The target, a fibronectin type-III domain of human neural cell adhesion molecule L1, had this sequence: VPRLVLSDLHLLTQSQVRVSWSPAEDHNAPIEKYDIEFEDKEMAPEKWYSLGKVPGNQTSTTLKLSPYVHYTFRVTAINKYGPGEPSPVSETVVTPEA

The starting design, a helical minibinder of 84 residues, had this sequence: SKLRRLRPFIAILINYIDGDPEDLKEAIQKFIENLGIESAEELEELLEEGLEKIRELFEEAGEEEEFEEIEDIAREAFEDYINN

Here is the predicted structure of the unmutated complex.
Amino acid sequence: VPRLVLSDLHLLTQSQVRVSWSPAEDHNAPIEKYDIEFEDKEMAPEKWYSLGKVPGNQTSTTLKLSPYVHYTFRVTAINKYGPGEPSPVSETVVTPEA
Amino acid sequence: SKLRRLRPFIAILINYIDGDPEDLKEAIQKFIENLGIESAEELEELLEEGLEKIRELFEEAGEEEEFEEIEDIAREAFEDYINN
């Protein structure tokens, strides 16, 4: 499973964050892509929404943040058999009100 | 409150400005499913309120053309959900 590295959830600005992760181990097949999901911890805990998928040769992405959300993130590696187990949930990033 | 229910919708839309339209539609459909609303009228009200709020954000950012594409995809996703 991929691992989100906590230091990789860093605000570039008040409206952007970079998320980075370690490459997943490809126990059964090469990794085709990663799905990046967020949780709005206050409004919809334990409900995960995809913010996009990146190619399997990428281990970071930059996300735009909406105001006044308590974000947590996770990443899931996807191979030809489907998604693997998601990464551990990241630390919480809280955006200010706009 | 309806504004709190729109927060994941806003986050999804702003991250898909240059994204794959099919991925956006899927993400919106998941959002609708997580709401658990079965009333077509209530879903349509939420859609219109959400799009109005998001249009304001896109206009302030100078991204009106990008909003039109997002709006079309969002309306299609809601329409498909209501009709299927």

The site lay across several target strands and their adjoining loops. Target Phe38 and Tyr49 formed an aromatic patch, covered by Pro8, Ala11 and Ile12 from binder helix 1 and Phe31 from helix 2. Around it, binder Arg7 formed a salt bridge with target Glu42, while binder Asn15 and Tyr16 hydrogen bonded to the target backbone. Every structure and every verdict on binding here came from prediction, with nothing measured.

The first design changed binder phenylalanine 31 to methionine, replacing a ring that rested on target Tyr49. Adding this mutation was predicted to make binding about the same. Methionine also lay against Tyr49, which suggested that a flexible hydrophobic side chain could stand in for the ring. The starting design remained the parent sequence, meaning the best so far and the basis for further mutations.

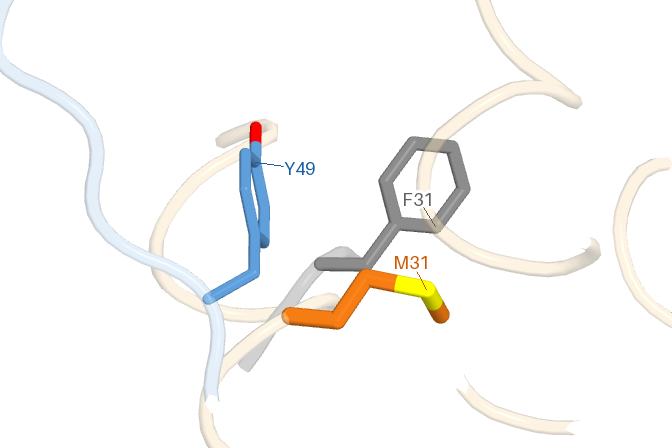
Phenylalanine 31 to methionine is shown beside target Tyr49, with the old side chain gray, the new one orange and the target's residues blue. Throughout, dashed lines are the polar contacts of just the one model drawn; the discussion ignores those that don't recur across predictions.

The next design combined isoleucine 32 to leucine, glutamate 52 to aspartate, isoleucine 54 to alanine and glutamate 63 to tyrosine. None of the old residues had a lasting contact with the target. The computed verdict was an improved binder, and it became the parent sequence. Only Tyr63, in helix 4, reached the target, settling against its Lys64. An aromatic ring can cover the hydrocarbon stem of a lysine, but the gain could not be assigned to any one mutation.

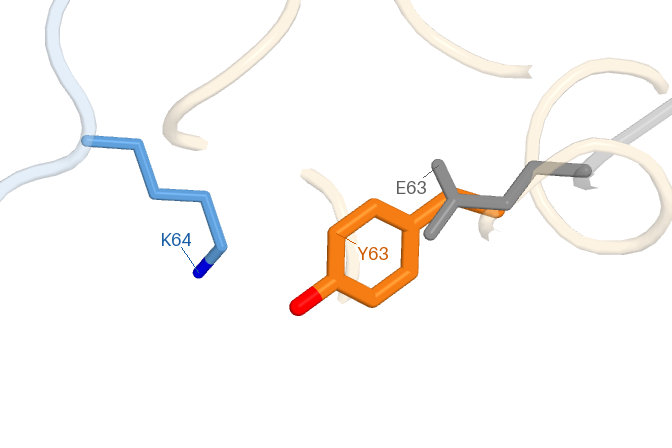
Glutamate 63 to tyrosine is shown with target Lys64.

Isoleucine 12 to threonine altered a helix 1 residue that leaned on target Tyr49. According to the model, this mutation likely diminished binding, and it was set aside. Threonine only grazed target Phe38 and Ser50, so in this setting it seemed to surrender hydrophobic contact without finding a partner for its hydroxyl.

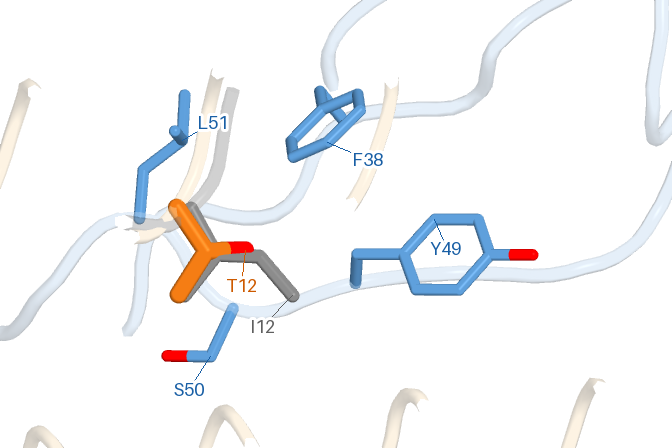
Isoleucine 12 to threonine is shown among target Phe38, Tyr49, Ser50 and Leu51.

Another design made arginine 4 to valine, alanine 27 to leucine, lysine 30 to isoleucine and asparagine 34 to glutamine mutations. Arg4 had touched target Met43, Ala27 had brushed target Ser50, and Lys30 and Asn34 had both met target Tyr49, the asparagine with a hydrogen bond. Predicted binding trailed far behind that of the parent sequence. The binder could not be placed reliably on the target, leaving no contacts to explain the drop.

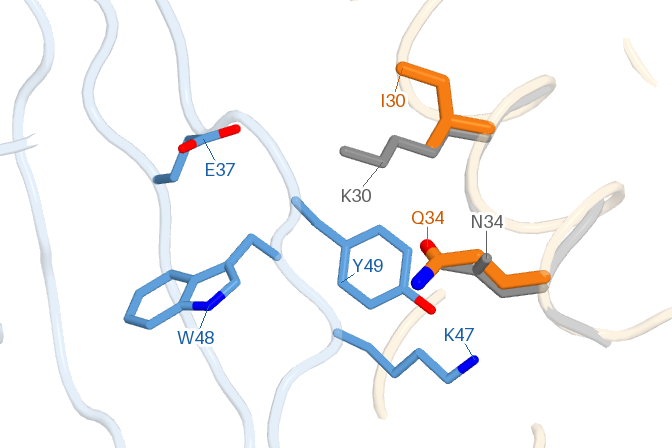
Asparagine 34 to glutamine and lysine 30 to isoleucine are overlaid on the earlier pose, near target Glu37, Lys47, Trp48 and Tyr49.

Aspartate 23 to tryptophan replaced the helix 2 residue that formed a salt bridge with target Lys53. This variant was expected to bind less tightly than the parent sequence. The tryptophan spread over target Ser50 through Lys53 and hydrogen bonded to Ser50, while binder Arg4 and Arg7 left target Met43. The broader contact apparently did not repay the loss of the charge pair.

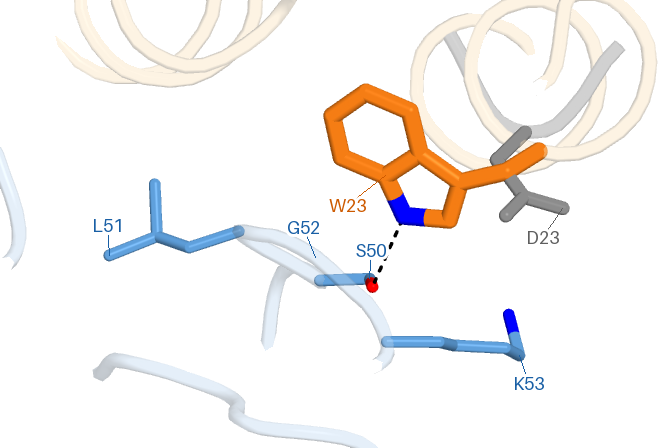
Aspartate 23 to tryptophan is shown with target Ser50, Leu51, Gly52 and Lys53.

Helix 1 then received isoleucine 10 to valine, alanine 11 to glycine, asparagine 15 to glutamine and tyrosine 16 to isoleucine. Ile10 had skimmed target Ser66 and Ala11 had sat on target Phe38. Asn15 had hydrogen bonded to the target backbone at Lys64, and Tyr16 at Ser50 and Gly52. Adding these mutations was predicted to make binding much weaker. No dependable complex emerged, perhaps because those bonds were disturbed or because glycine loosened the helix.

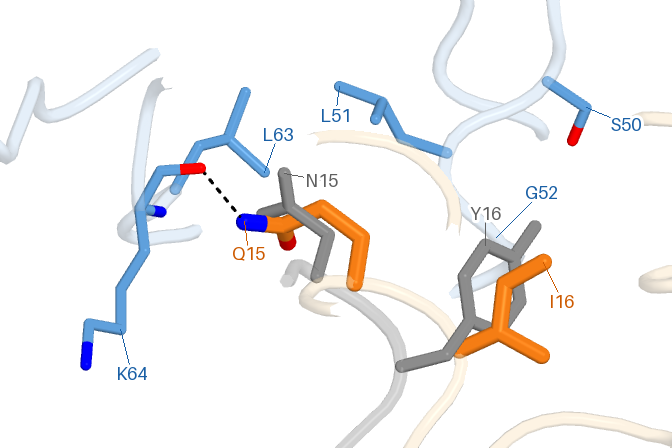
Asparagine 15 to glutamine and tyrosine 16 to isoleucine are shown with target Ser50, Leu51, Gly52, Leu63 and Lys64.

Lysine 30 to glutamate reversed the charge of a helix 2 residue lying on target Tyr49. The modelled verdict was a severely impaired binder. The new carboxylate sat close to target Glu37, making repulsion between like charges a plausible cause.

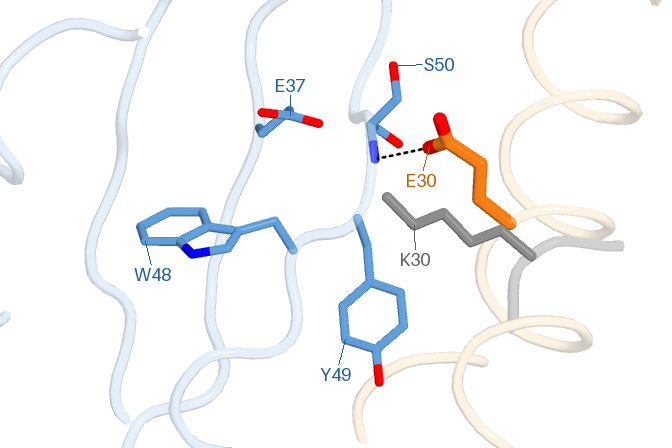
Lysine 30 to glutamate is shown with target Glu37, Trp48, Tyr49 and Ser50.

Arginine 4 to asparagine, aspartate 23 to alanine and lysine 30 to arginine came together, at positions that had contacted target Met43, Lys53 and Tyr49 respectively. The model indicated that they likely reduced binding. Asn4 still touched target Met43, and Arg30 gained a salt bridge to target Glu37 and a hydrogen bond to the backbone of target Trp48. Ala23, however, lost hold of the target, hinting again that the charge pair with Lys53 mattered, although this design did not isolate it.

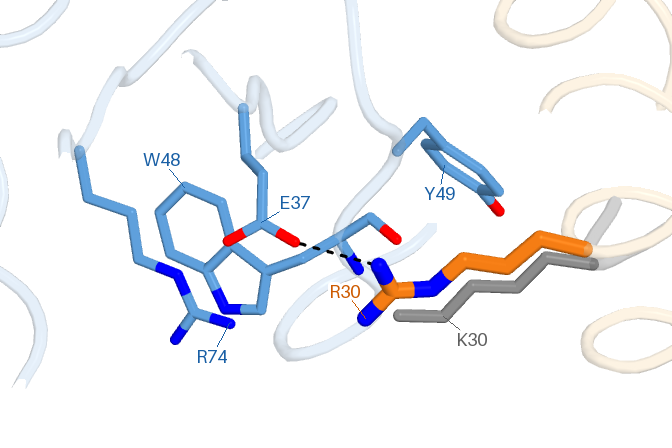
Lysine 30 to arginine is shown with target Glu37, Trp48, Tyr49 and Arg74.

Isoleucine 12 to threonine returned, now with isoleucine 10 to lysine and aspartate 72 to glutamate. Ile12 had rested on target Tyr49, Ile10 had scarcely reached target Ser66, and Asp72 had no stable target contact. Computed binding far surpassed that of the parent sequence, and all three mutations were carried forward.

This time Thr12 hydrogen bonded to the backbone of target Ser50, while Lys10 only brushed target Ser66 and Pro67, and Glu72 stayed out of contact. Helix 1 appeared to reseat: its Pro8 traded target Tyr49 for Phe38, its Arg5 reached target Met43, and the backbone of its Arg7 bonded to target Ser66. Since threonine alone had been unfavorable, one or both companions probably allowed an arrangement that satisfied its hydroxyl.

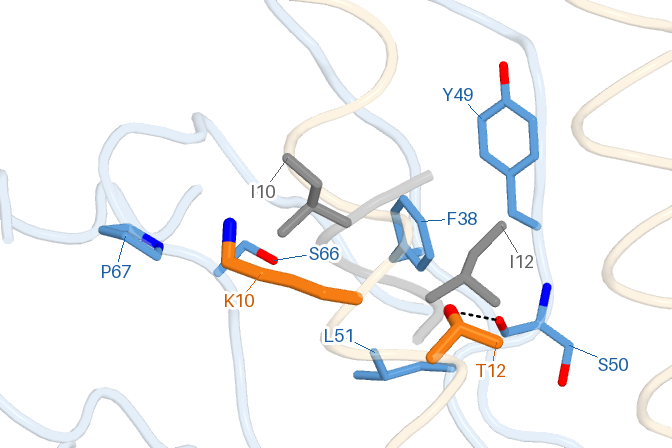
Isoleucine 12 to threonine and isoleucine 10 to lysine are shown with target Phe38, Tyr49, Ser50, Leu51, Ser66 and Pro67.

Proline 21 to lysine changed a helix 2 residue with no persistent target contact. The variant was predicted to bind far less tightly than the parent sequence. Lysine made no steady contact either, but helix 1 lost contacts with target Met43, Leu65 and Val69 and gained others with target Tyr49 and Leu51. The proline may have helped set the angle between the helices.

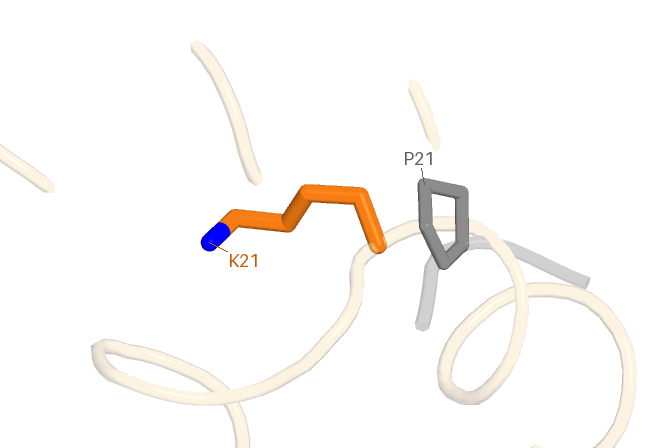
Proline 21 to lysine is shown with no target residue near enough to draw.

Lysine 25 to isoleucine also altered a helix 2 position off the interface. Adding it was expected to weaken binding greatly. Isoleucine remained clear of the target, yet binder Thr12 lost its hydrogen bond to target Ser50. The effect was presumably indirect, and the contacts did not reveal how it arose.

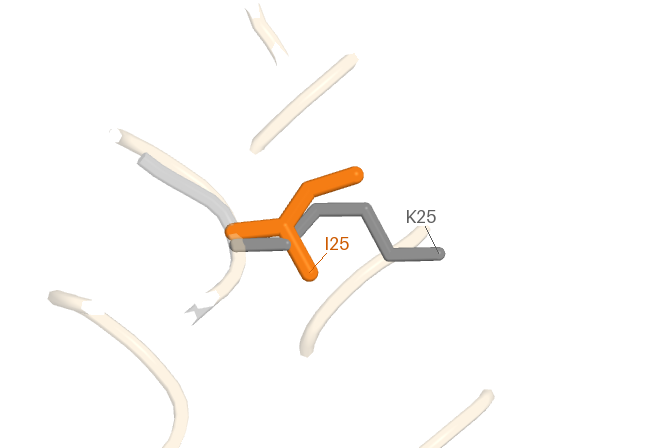
Lysine 25 to isoleucine is shown with no target residue in drawing range.

Glycine 50 to alanine added a methyl group in binder helix 3, where the glycine had not engaged the target. The predicted verdict was an improved binder, which became the parent sequence. Ala50 had no target partner either, though binder Lys30 now lay on target Tyr49. Alanine favors helices more than glycine does, so it may have steadied the fold.

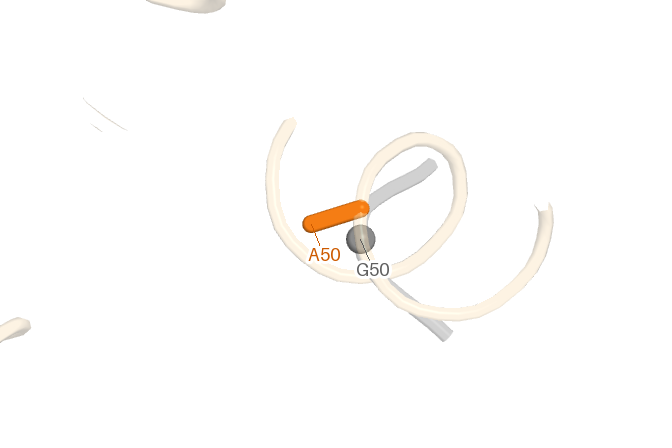
Glycine 50 to alanine is shown without target residues, none being close.

Alanine 61 to serine modified a helix 3 residue that just reached target Lys64. By the model's account, it likely had little effect on binding, and the parent sequence was retained. Serine touched Lys64 just as lightly, as might be expected of a small change at the rim.

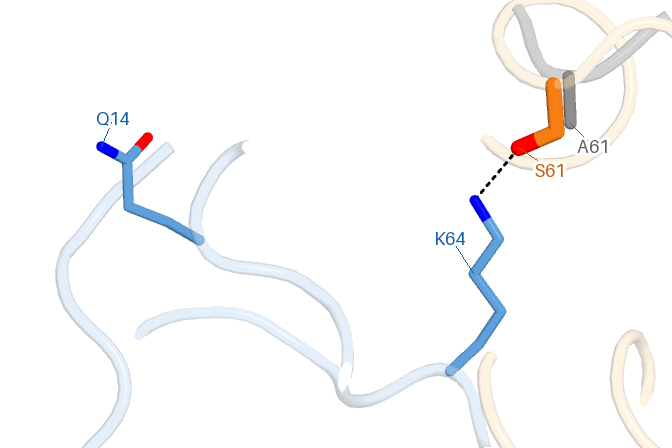
Alanine 61 to serine is shown with target Gln14 and Lys64.

Asparagine 15 to threonine replaced a helix 1 residue that hydrogen bonded to the backbone of target Leu51 and Lys64 and nestled against target Leu63. Modelled binding fell far short of that of the parent sequence. No trustworthy bound arrangement was found. Asparagine's amide can both donate and accept hydrogen bonds, and the shorter, branched threonine probably could not bridge the two strands.

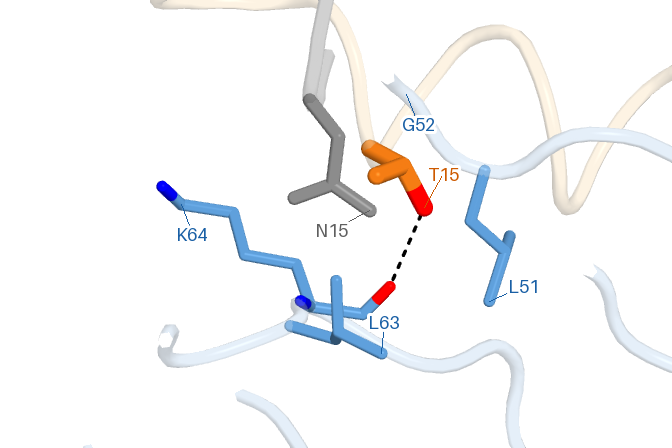
Asparagine 15 to threonine is shown with target Leu51, Gly52, Leu63 and Lys64.

Proline 8 to serine changed a helix 1 residue seated on target Phe38, Asp40 and Val69. This variant was expected to bind much less tightly than the parent sequence. Of those partners serine kept only Phe38, although its backbone bonded to target Ser66. The binder also lost the Thr12 hydrogen bond and the salt bridge from Asp23 to target Lys53, suggesting that proline's compact, nonpolar ring positioned much of the interface.

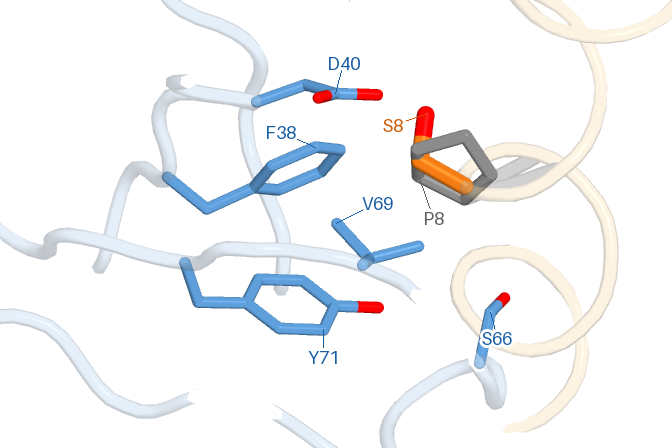
Proline 8 to serine is shown with target Phe38, Asp40, Ser66, Val69 and Tyr71.

A further design joined arginine 7 to leucine, alanine 11 to histidine, tyrosine 16 to phenylalanine and aspartate 23 to glutamate. Arg7 had hydrogen bonded to target Ser66 and Tyr68, and Tyr16 to target Ser50. Ala11 had fitted against target Leu65 and Ser66, and Asp23 had paired with target Lys33 and Lys53. The computed verdict was a greatly impaired binder. Its placement was uncertain, so crowding by histidine and lost hydrogen bonds were only possible explanations.

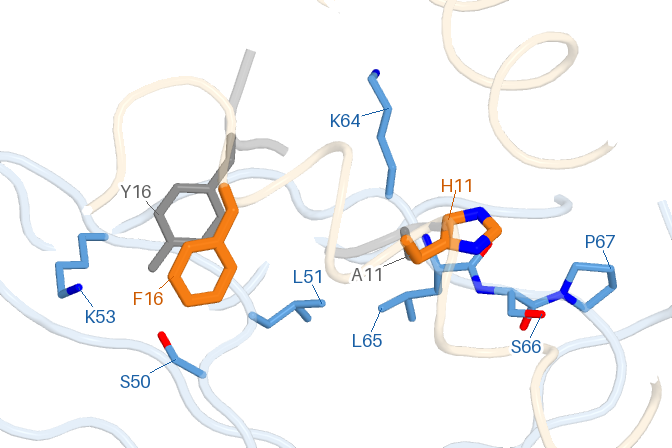
Alanine 11 to histidine and tyrosine 16 to phenylalanine are shown with target Ser50, Leu51, Lys53 and Lys64 through Pro67.

Phenylalanine 9 to tyrosine added a hydroxyl to a helix 1 ring that had only glanced off target Ser66. The model suggested that this sharply diminished binding. Tyr9 lay on target Phe38 and Tyr49, while binder Phe31 lost contact with the former and binder Lys30 with the latter. The tyrosine may have displaced helix 2 from the aromatic patch.

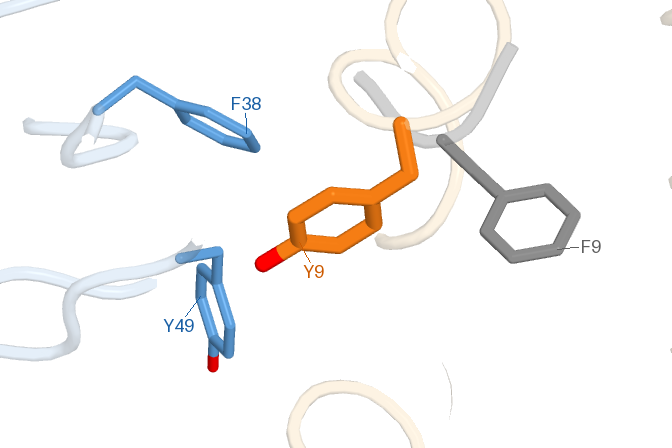
Phenylalanine 9 to tyrosine is shown with target Phe38 and Tyr49.

Arginine 7 to proline, alanine 11 to threonine, asparagine 15 to leucine and alanine 61 to methionine were tried together. The old residues had lined the target stretch from Leu63 to Val69, with Asn15 also bonding to target Leu51. Predicted binding lagged far behind that of the parent sequence. There was no reliable complex to inspect, but leucine cannot make an amide's hydrogen bonds, and a second proline beside binder Pro8 may have distorted the helix.

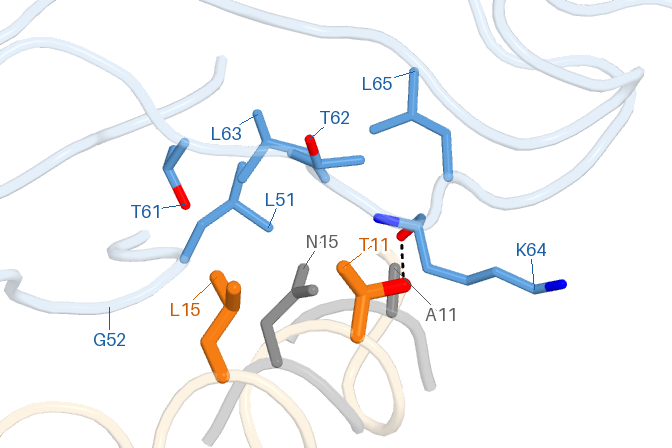
Asparagine 15 to leucine and alanine 11 to threonine are shown with target Leu51, Gly52 and Thr61 through Leu65.

Another design carried arginine 4 to lysine, arginine 7 to glutamate, tyrosine 16 to phenylalanine and alanine 61 to lysine. Arg4 had formed a salt bridge with target Glu42, Arg7 had bonded to target Ser66 and Tyr68, Tyr16 had bonded to target Ser50, and Ala61 had grazed target Lys64. The variant was predicted to bind far less tightly than the parent sequence. Lys4 kept target Met43 and Phe16 rested on target Leu51 and Gly52, while Glu7 and Lys61 hardly met the target. The lost polar contacts probably outweighed the new salt bridges that helix 2 made with target Lys53 and Glu37.

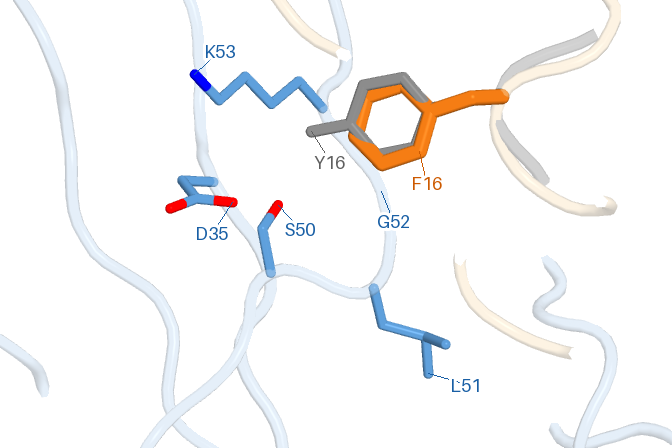
Tyrosine 16 to phenylalanine is shown with target Asp35 and Ser50 through Lys53.

The best design overall was the one produced by glycine 50 to alanine. It also retained Leu32, Asp52, Ala54 and Tyr63, along with Lys10, Thr12 and Glu72. Its interface was modelled with confidence, and its predicted binding was far better than that of the start.

Its sequence was: SKLRRLRPFKATLINYIDGDPEDLKEAIQKFLENLGIESAEELEELLEEALDKARELFEEAGYEEEFEEIEEIAREAFEDYINN

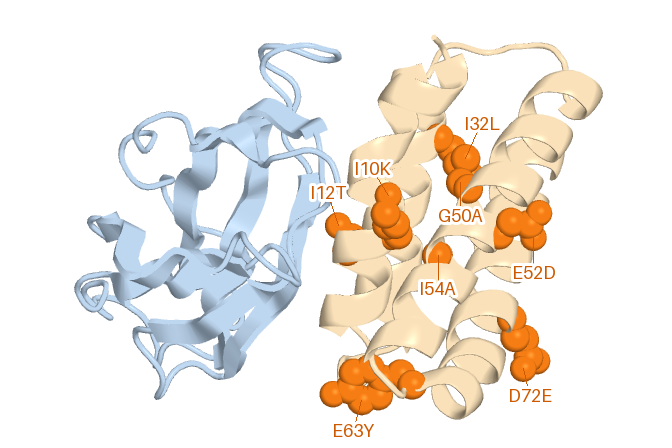
The whole final complex is shown with the target pale blue, the binder pale orange and the side chains that differ from the start as orange spheres.

For this target, the predictions favored a binder whose helix 1 combined compact packing with hydrogen bonds to the target backbone. The clearest support was for proline at position 8, against target Phe38 and Val69, and asparagine at 15, bridging target Leu51 and Lys64. Threonine at 12 was favored only alongside its companion mutations, where it bonded to target Ser50. Arginines at 4 and 7, a small alanine at 11 and tyrosine at 16 also seemed worth keeping, though they were changed only in groups. On helix 2, the predictions favored aspartate at 23, facing target Lys33 and Lys53, and accepted either phenylalanine or methionine at 31 in the starting design. Binder Lys30 and Asn34 completed the cover over target Tyr49.

The predictions disfavored a negative charge at binder position 30, near target Glu37, and larger side chains that gained contacts at the expense of existing ones, as tryptophan at 23 and tyrosine at 9 did. Away from the interface, they favored keeping binder Pro21 and Lys25 and placing alanine at 50, probably because these residues helped hold the contacting helices in position.